# Reshaping a minibinder for a CopC domain-containing protein

The starting design is a 68-residue minibinder that lays an opening loop and two helices against its target, a CopC domain-containing protein from Gammaproteobacteria.

Target sequence: MFTAWRLSVVNFRKLLAAASLVSLLASCSAANNYTPLLNSEPGAGEIITERTPRTLRLFYAALPDVDNSELTLTGPEGDYSLRGLHTMGADDLMVEIYQPALTNGSYTVKWKTRVEGDSAIYAGQYSFDVAIPE

Starting design: PPELPYPLPPDLDPDEYEEYEERMWYYYLEILERLEAIPPDSPRAKELRERAEYYYELYRRYRRARRQ

Co-folded model of the target and the binder:
């Protein structure tokens, strides 16, 4: 009984977690490069079909240094402004996507941060698509 | 950067106002849950309380905008 309900709802959440885990494993196998990024919302490779996202949220292996972190978003309209970079206390960075309005197309997030307990500065990028039916 | 909390996004449809009202409420609750797990006098707790107030105020602003 629980399994049937949980699989339907949990499938989306587990798919997002699994996609993040696969991304991490791919990073570890490519020339011993380490990344502290564990997953994101929108996720790497996600195709969004229901509503344009209004936030980016990036989850790290440890608490990121928010004040010295950088995030950028690029897409069909060029550079998108982001505002209000912060943490929810979940070893994360979160930011509002402000303007211009997002349209269908491909988006690239670039990030740079340092995480607690590690003096190195890490950088990376990932992409997601927006493909909302009319 | 604008003062916090930020102005609401322009051009939301009615369903977006309701969705964001709910989302701000759940972000607020998420922070409250995390606060229960950390020392209340810690600098991290202070920062999270300030963020919780931010999301609570956004929740109220979305709620007011939805009802107009």
């Amino acid at each position: 009984m629980f399994t049937a309900w949980r699989l339907s709802v949990v499938n989306f959440r587990k798919l997002l977690a699994a996609a993040s885990l696969v991304s991490l494993l791919a990073s570890c196998s490519a020339a011993n490069n380490y990344t502290p990024l564990l997953n994101s919302e929108p996720g790497a490779g996600e195709i969004i079909t229901e509503r344009t996202p209004r936030t980016l949220r990036l989850f790290y292996a440890a608490l990121p240094d928010v004040d010295n972190s950088e995030l950028t978003l690029t897409g069909p309209e060029g550079d998108y402004s982001l505002r209000g970079l912060h943490t929810m206390g979940a070893d994360d960075l979160m930011v509002e996507i402000y303007q211009p309005a997002l349209t269908n197309g491909s988006y690239t997030v670039k990030w740079k941060t340092r995480v607690e307990g590690d003096s190195a500065i890490y950088a990376g990028q990932y992409s997601f698509d927006v493909a909302i039916p009319e | 950067p604008p003062e916090l909390p930020y102005p609401l996004p322009p051009d939301l449809d009615p369903d977006e106002y309701e969705e964001y009202e709910e989302r701000m409420w759940y972000y607020y609750l998420e922070i409250l849950e995390r606060l229960e797990a950390i020392p209340p006098d810690s600098p991290r707790a202070k920062e999270l309380r300030e963020r919780a107030e931010y999301y609570y105020e956004l929740y109220r602003r979305y709620r007011r905008a939805r009802r107009q």

The binder's opening loop runs past target R83, R54 and R51. In helix 1, E16, E19 and E30 form salt bridges with target arginines, while Y27 and I31 rest against target M88. Helix 2 meets target H86 through binder R51 and Y55.

All structures and binding effects described here are predicted by computation, not measured in a laboratory. Replacements are always in the binder, and target residues are identified as such.

## P9K

Problem: P9, in the opening loop, rests against target R54. Is it correct to say that P9K outperforms the starting design in predicted binding?

Solution: No, it underperforms. Lysine still touches target R54 but brings a positive charge close to it. Repulsion, loss of proline's rigidity, or both may be responsible. P9 stays.

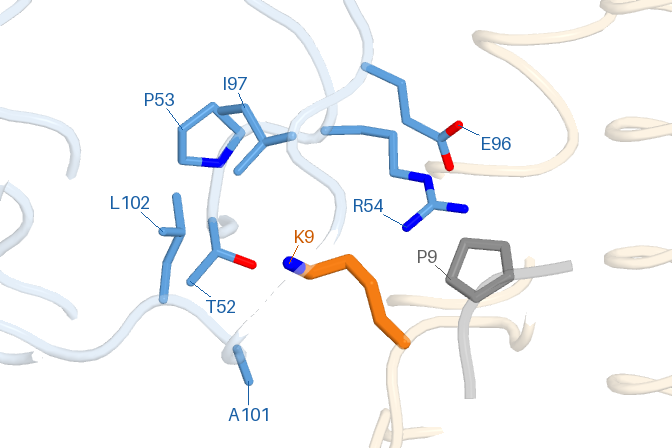
P9K near target R54 and E96, with the old side chain gray, the new one orange and target residues blue. Throughout, dashed lines are the polar contacts of just the one model drawn; the text counts only contacts that most of the models share.

## P7Q

Problem: The backbone of loop residue P7 hydrogen-bonds to target R83. Does P7Q push predicted affinity up or down?

Solution: Neither direction, it seems. Glutamine only grazes target R83, while binder L48 gains contact with target M88. The backbone bond appears dispensable, and the starting design remains the best so far.

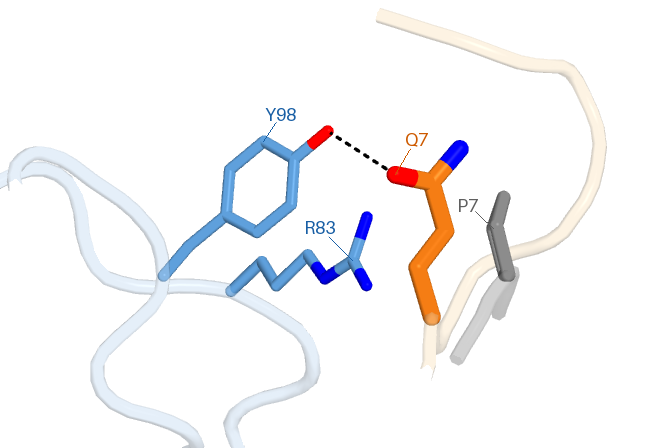
P7Q with target R83 and Y98.

## Y20M+R34Y+R51W

Problem: In helix 1, Y20 hydrogen-bonds to target R54, and R34 to the backbone of target G89. Binder R51, in helix 2, touches target H86. Consider Y20M+R34Y+R51W. Does it raise, lower or preserve modelled binding?

Solution: It raises it. M20 and Y34 touch the same partners without those hydrogen bonds, and W51 spans target G84 and H86. The broad indole ring may cover this target loop better, though no replacement is tested alone. All three are carried forward.

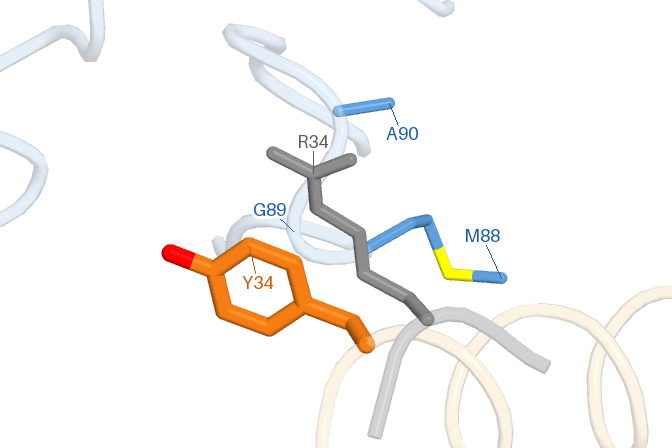
R34Y with target M88, G89 and A90.

## Y27M

Problem: Y27, in helix 1, lies against target M88 and M94. Does predicted binding survive Y27M intact?

Solution: No, it weakens. Methionine reaches both partners too, so the contacts alone do not explain the loss. A flat, rigid ring may fit them better than a flexible chain. Y27 stays.

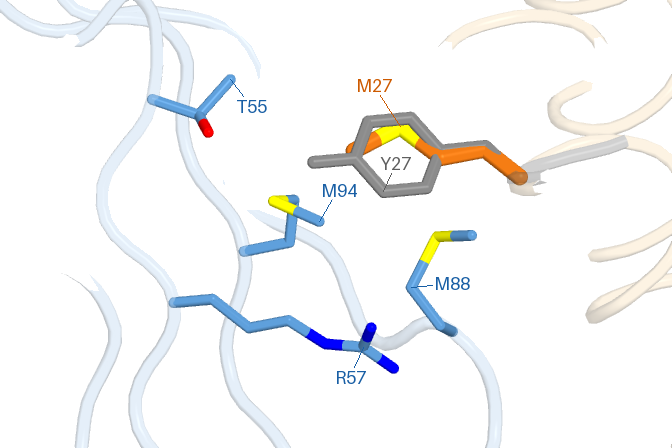
Y27M with target T55, R57, M88 and M94.

## Y34M

Problem: Y34, in helix 1, touches target G89. Would one anticipate the Y34M variant to bind less well than the best design so far?

Solution: No, better binding is predicted. M34 keeps that contact, and binder E30 now reaches target M88. A slimmer side chain may settle more easily beside the target's glycine. M34 is carried forward.

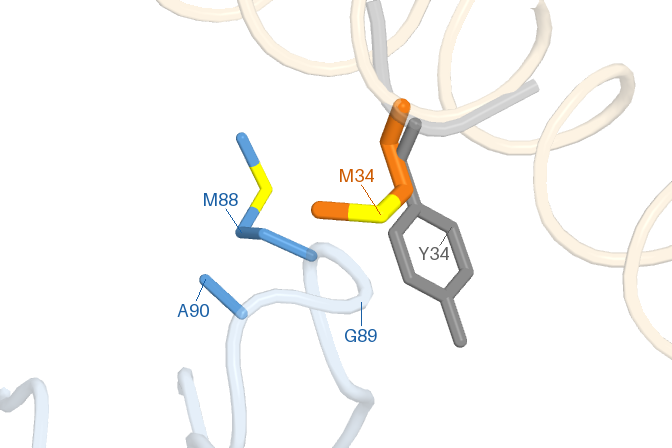
Y34M beside target M88, G89 and A90.

## E3Q+D13L+Y27F

Problem: In the opening loop, E3 makes a backbone hydrogen bond to target R83, and D13 brushes target R51. Y27 meets target M88 and M94. Is E3Q+D13L+Y27F predicted to outperform the best design so far?

Solution: No, performance is on par. Q3 and L13 make no lasting contact, while F27 keeps both methionine partners. Binder E16 loses its salt bridge to target R54, perhaps offset by a new one from binder D15 to target R51. The variant is not kept.

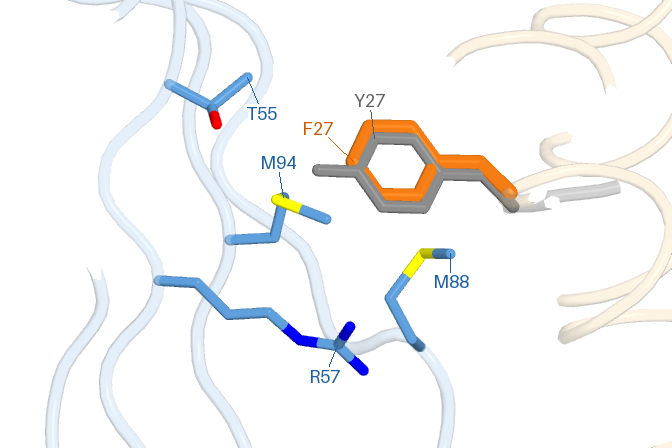
Y27F with target T55, R57, M88 and M94.

## P9K

Problem: In the best design so far, loop residue P9 still leans on target R54. Does P9K move computed affinity up or down in this setting?

Solution: Down. Lysine finds no stable contact, and binder Y54 loses its hydrogen bond to target E96. Both P9K results suggest that a compact, uncharged proline suits this spot better than a flexible cation. P9 stays.

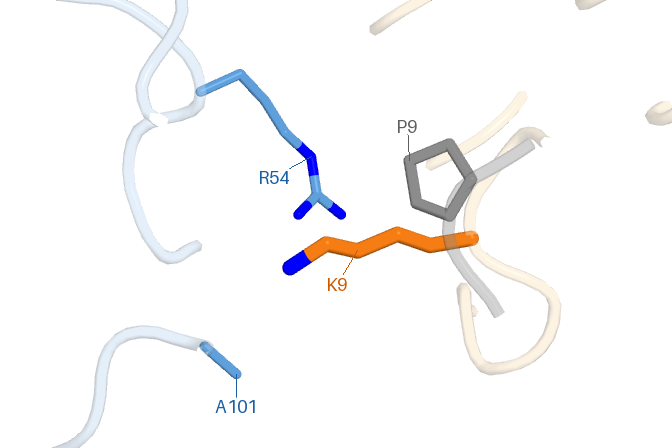
P9K with target R54 and A101.

## Y55H

Problem: Y55, in helix 2, hydrogen-bonds to target H86 and nestles against both it and target M88. Consider Y55H. Does it raise, lower or preserve predicted binding?

Solution: It lowers it. Histidine keeps the hydrogen bond and the methionine contact but no longer packs against target H86. Tyrosine's larger ring probably contributes something the bond alone cannot, so Y55 stays.

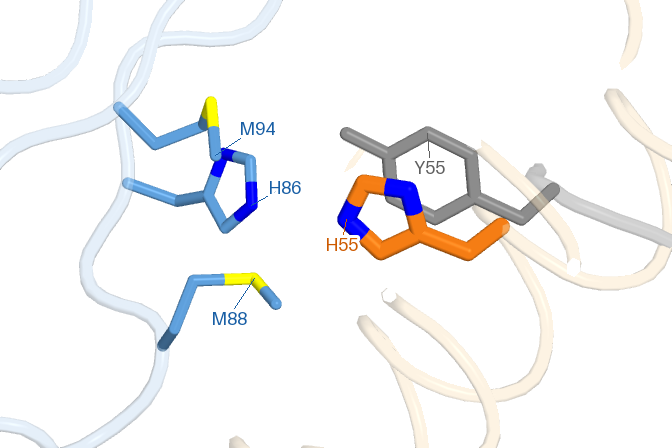
Y55H with target H86, M88 and M94.

## R44I+Y54R+Y55R

Problem: Along helix 2, R44 touches target L63, Y54 hydrogen-bonds to target E96, and Y55 engages target H86 and M88. Does modelled binding survive R44I+Y54R+Y55R intact?

Solution: No, it weakens greatly, and the variant is dropped. It cannot be placed reliably on the target, so its contacts are unknown. Trading two aromatic rings for positive charges near an arginine-rich surface is a plausible cause, though R44I may contribute.

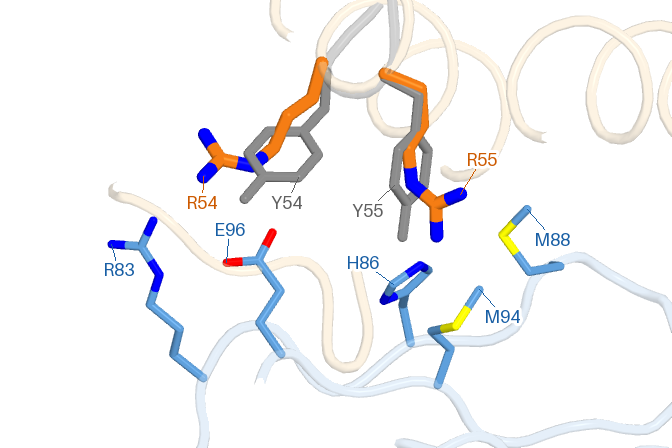
Y54R and Y55R, laid onto the earlier design's pose, with target R83, H86, M88 and E96.

## L12Y+E19Q+Y27M

Problem: Loop residue L12 grazes target R54. In helix 1, E19 forms a salt bridge with target R51, and Y27 covers target M88 and M94. Would one anticipate weaker binding from L12Y+E19Q+Y27M?

Solution: Yes, much weaker binding is predicted. Y12 remains marginal, Q19 trades the salt bridge for a hydrogen bond, and M27 touches both methionines. Y27M is unfavorable alone, and losing the negative charge may add to the cost. None is kept.

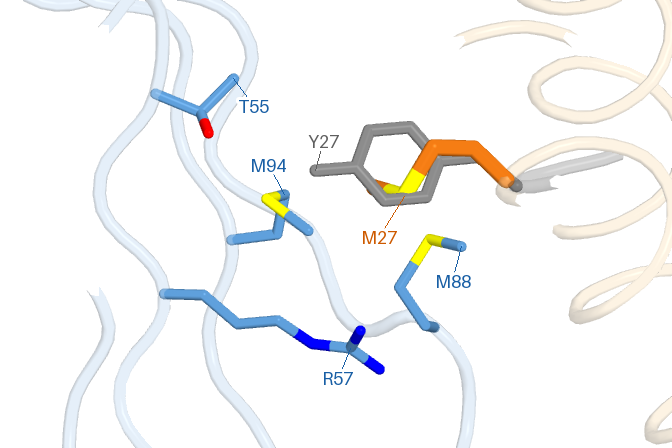
Y27M beside target T55, R57, M88 and M94.

## Y27F

Problem: Y27F removes only the hydroxyl from the helix 1 ring that meets target M88 and M94. Is it correct to expect this variant to outperform the best design so far?

Solution: No, predicted binding is on par. F27 retains both contacts. Set beside Y27M, this suggests that the aromatic ring matters and the hydroxyl adds little. Y27 is retained.

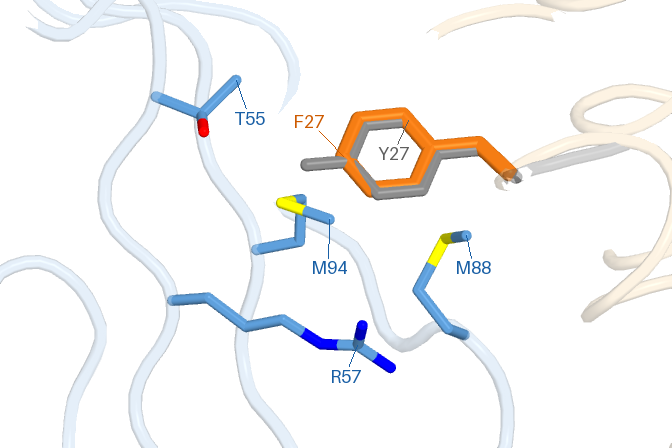
Y27F beside target T55, R57, M88 and M94.

## P5D+M34V+E47Y

Problem: Loop residue P5 skims target R83, M34 in helix 1 touches target G89, and E47 in helix 2 has no regular partner. Does P5D+M34V+E47Y push predicted affinity up or down?

Solution: Up. Y47 lies against target T87 and hydrogen-bonds to its backbone, V34 keeps the glycine contact, and D5 makes no lasting contact. The tyrosine's new foothold is a plausible reason, but its share is not isolated. All three are carried forward.

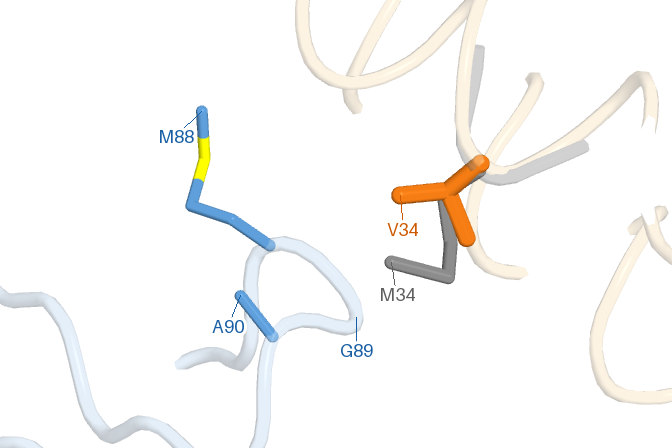
M34V with target M88, G89 and A90.

## I31W

Problem: I31, in helix 1, sits against target M88. Consider I31W. Does it raise, lower or preserve computed binding?

Solution: It lowers it sharply. Tryptophan reaches target H86, T87 and M88, but binder V34 loses target G89, L48 loses target M88, and D13 loses its salt bridge to target R51. The bulky ring probably crowds its neighbors out of place. I31 stays.

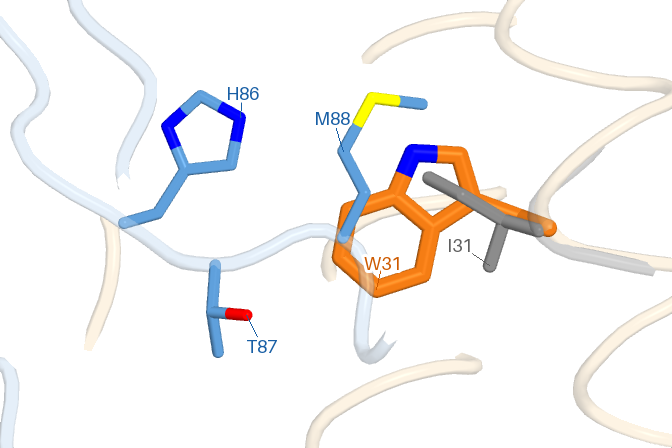
I31W with target H86, T87 and M88.

## Y6S+Y47Q+W51Q

Problem: Loop residue Y6 leans on target R83. In helix 2, Y47 engages target T87, and W51 covers target G84 and H86. Does predicted binding survive Y6S+Y47Q+W51Q intact?

Solution: No, it falls steeply. S6 scarcely reaches target R83, Q47 has no stable partner, and Q51 keeps only target H86. Lost aromatic surface is the likely cause, although the cost cannot be divided among the positions. The variant is dropped.

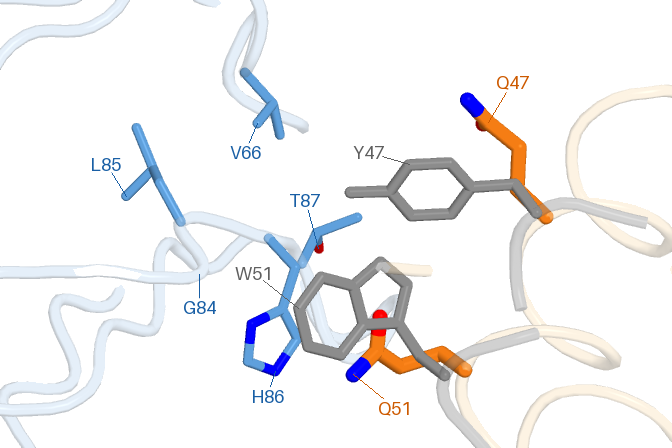
W51Q and Y47Q with target G84, H86 and T87.

## Y6W+Y47Q+W51H

Problem: Again, Y6 meets target R83, Y47 meets target T87, and W51 meets target G84 and H86. Would one anticipate Y6W+Y47Q+W51H to bind less well than the best design so far?

Solution: Yes, far weaker binding is expected. W6 maintains its contact, but Q47 disengages and H51 touches only target H86. Since a ring at position 6 brings no rescue, suspicion falls on positions 47 and 51, separately or together. None is kept.

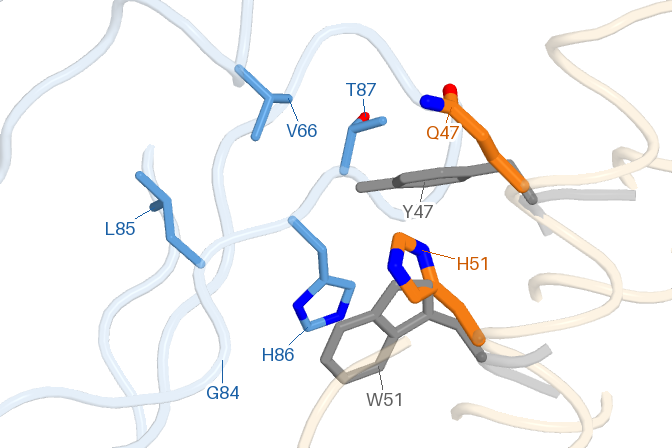
W51H and Y47Q with target G84, H86 and T87.

## E30Q+V34Q+Y55S

Problem: In helix 1, E30 forms a salt bridge with target R57, and V34 touches target G89. Y55 in helix 2 meets target H86 and M88. Is E30Q+V34Q+Y55S predicted to outperform the best design so far?

Solution: No, it underperforms, and the binder shifts on the target. Q30 hydrogen-bonds to target R57, Q34 touches target G89 and A90, and S55 loses contact. New loop contacts with target Y98 apparently cannot make up for the missing ring and salt bridges. The variant is dropped.

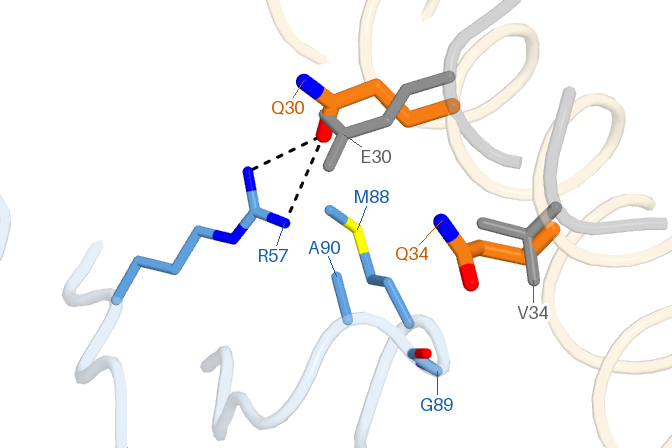
E30Q and V34Q with target R57, M88, G89 and A90.

## Y6L+D13W+L48S

Problem: In the opening loop, Y6 touches target R83, and D13 forms a salt bridge with target R51. L48 in helix 2 contacts target M88 and G89. Does Y6L+D13W+L48S push modelled affinity up or down?

Solution: Neither, it seems. L6 keeps its partner, W13 lies against target R51 and I132, and S48 loses contact. New salt bridges from binder D11 and D15 to target R54 and R51, respectively, may balance the losses. The variant is not adopted.

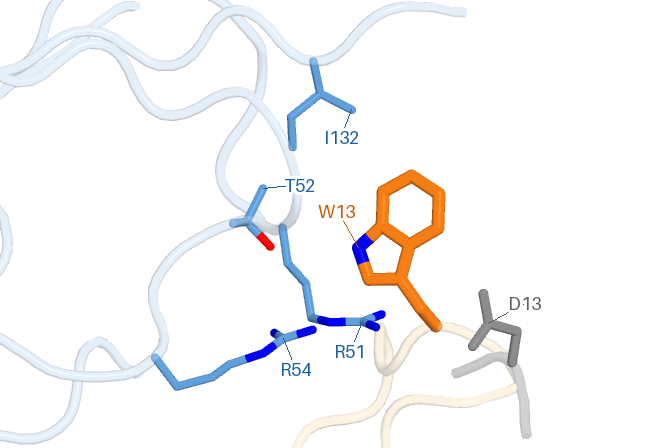
D13W with target R51, R54 and I132.

## I38L

Problem: I38 lies in the loop between the helices, without lasting target contact. Consider I38L. Does it raise, lower or preserve predicted binding?

Solution: It preserves it. Leucine does not engage the target either, which probably explains why this conservative replacement matters little. I38 stays.

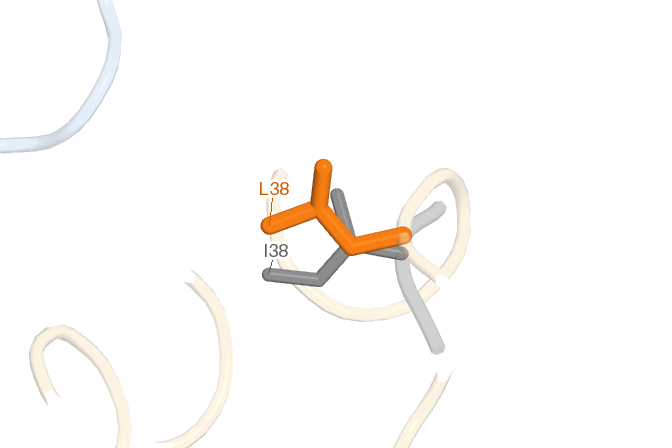
I38L, with no target residue close enough to be drawn.

## L12Y+E16D+W51Q

Problem: Loop residue L12 brushes target R54, E16 in helix 1 forms salt bridges with target R51 and R54, and W51 in helix 2 covers target G84 and H86. Does computed binding survive L12Y+E16D+W51Q intact?

Solution: No, it weakens greatly. Y12 settles against target R54, but the shorter D16 bridges only to that arginine, and binder D13 also loses its bridge to target R51. Q51 no longer reaches target G84. Reduced charge pairing and the missing indole may both contribute. None is kept.

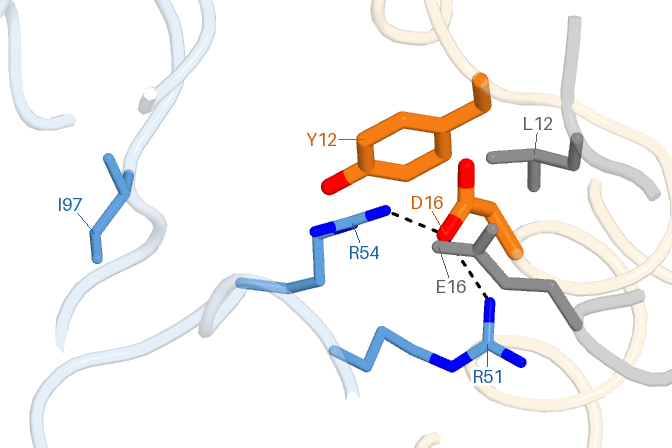
E16D and L12Y with target R51, R54 and I97.

## The overall best design

The best design comes from the P5D+M34V+E47Y variant and differs from the start by P5D+Y20M+R34V+E47Y+R51W. It is predicted to bind far better than the starting design, and its interface is modelled with confidence.

Final design: PPELDYPLPPDLDPDEYEEMEERMWYYYLEILEVLEAIPPDSPRAKYLREWAEYYYELYRRYRRARRQ

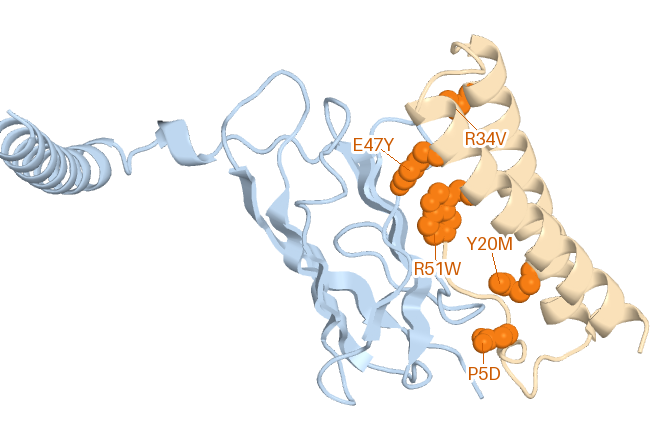
The whole final complex, with the target pale blue, the binder pale orange and the side chains that differ from the start as orange spheres.

## What does this target want from a binder?

The predictions favor aromatic cover over the target loop from G84 to G89 and nearby target M94. Binder position 27 accepts tyrosine or phenylalanine but fares worse with methionine, and position 55 prefers tyrosine to histidine. Y47 and W51 appear to extend this cover, although they are only ever changed alongside other positions.

Between these rings, the predictions favor modest nonpolar side chains. Isoleucine far outperforms tryptophan at position 31, against target M88. At position 34, beside target G89, methionine beats tyrosine, and valine serves in the best design.

Facing target R51, R54 and R57, the predictions favor designs that keep glutamates at positions 16, 19 and 30, though this evidence also comes from combined replacements. Positions 7, 13 and 38 look more tolerant. The changes to avoid are lysine at position 9, excess bulk at position 31, and swapping the helices' interface rings for smaller, polar or positively charged side chains.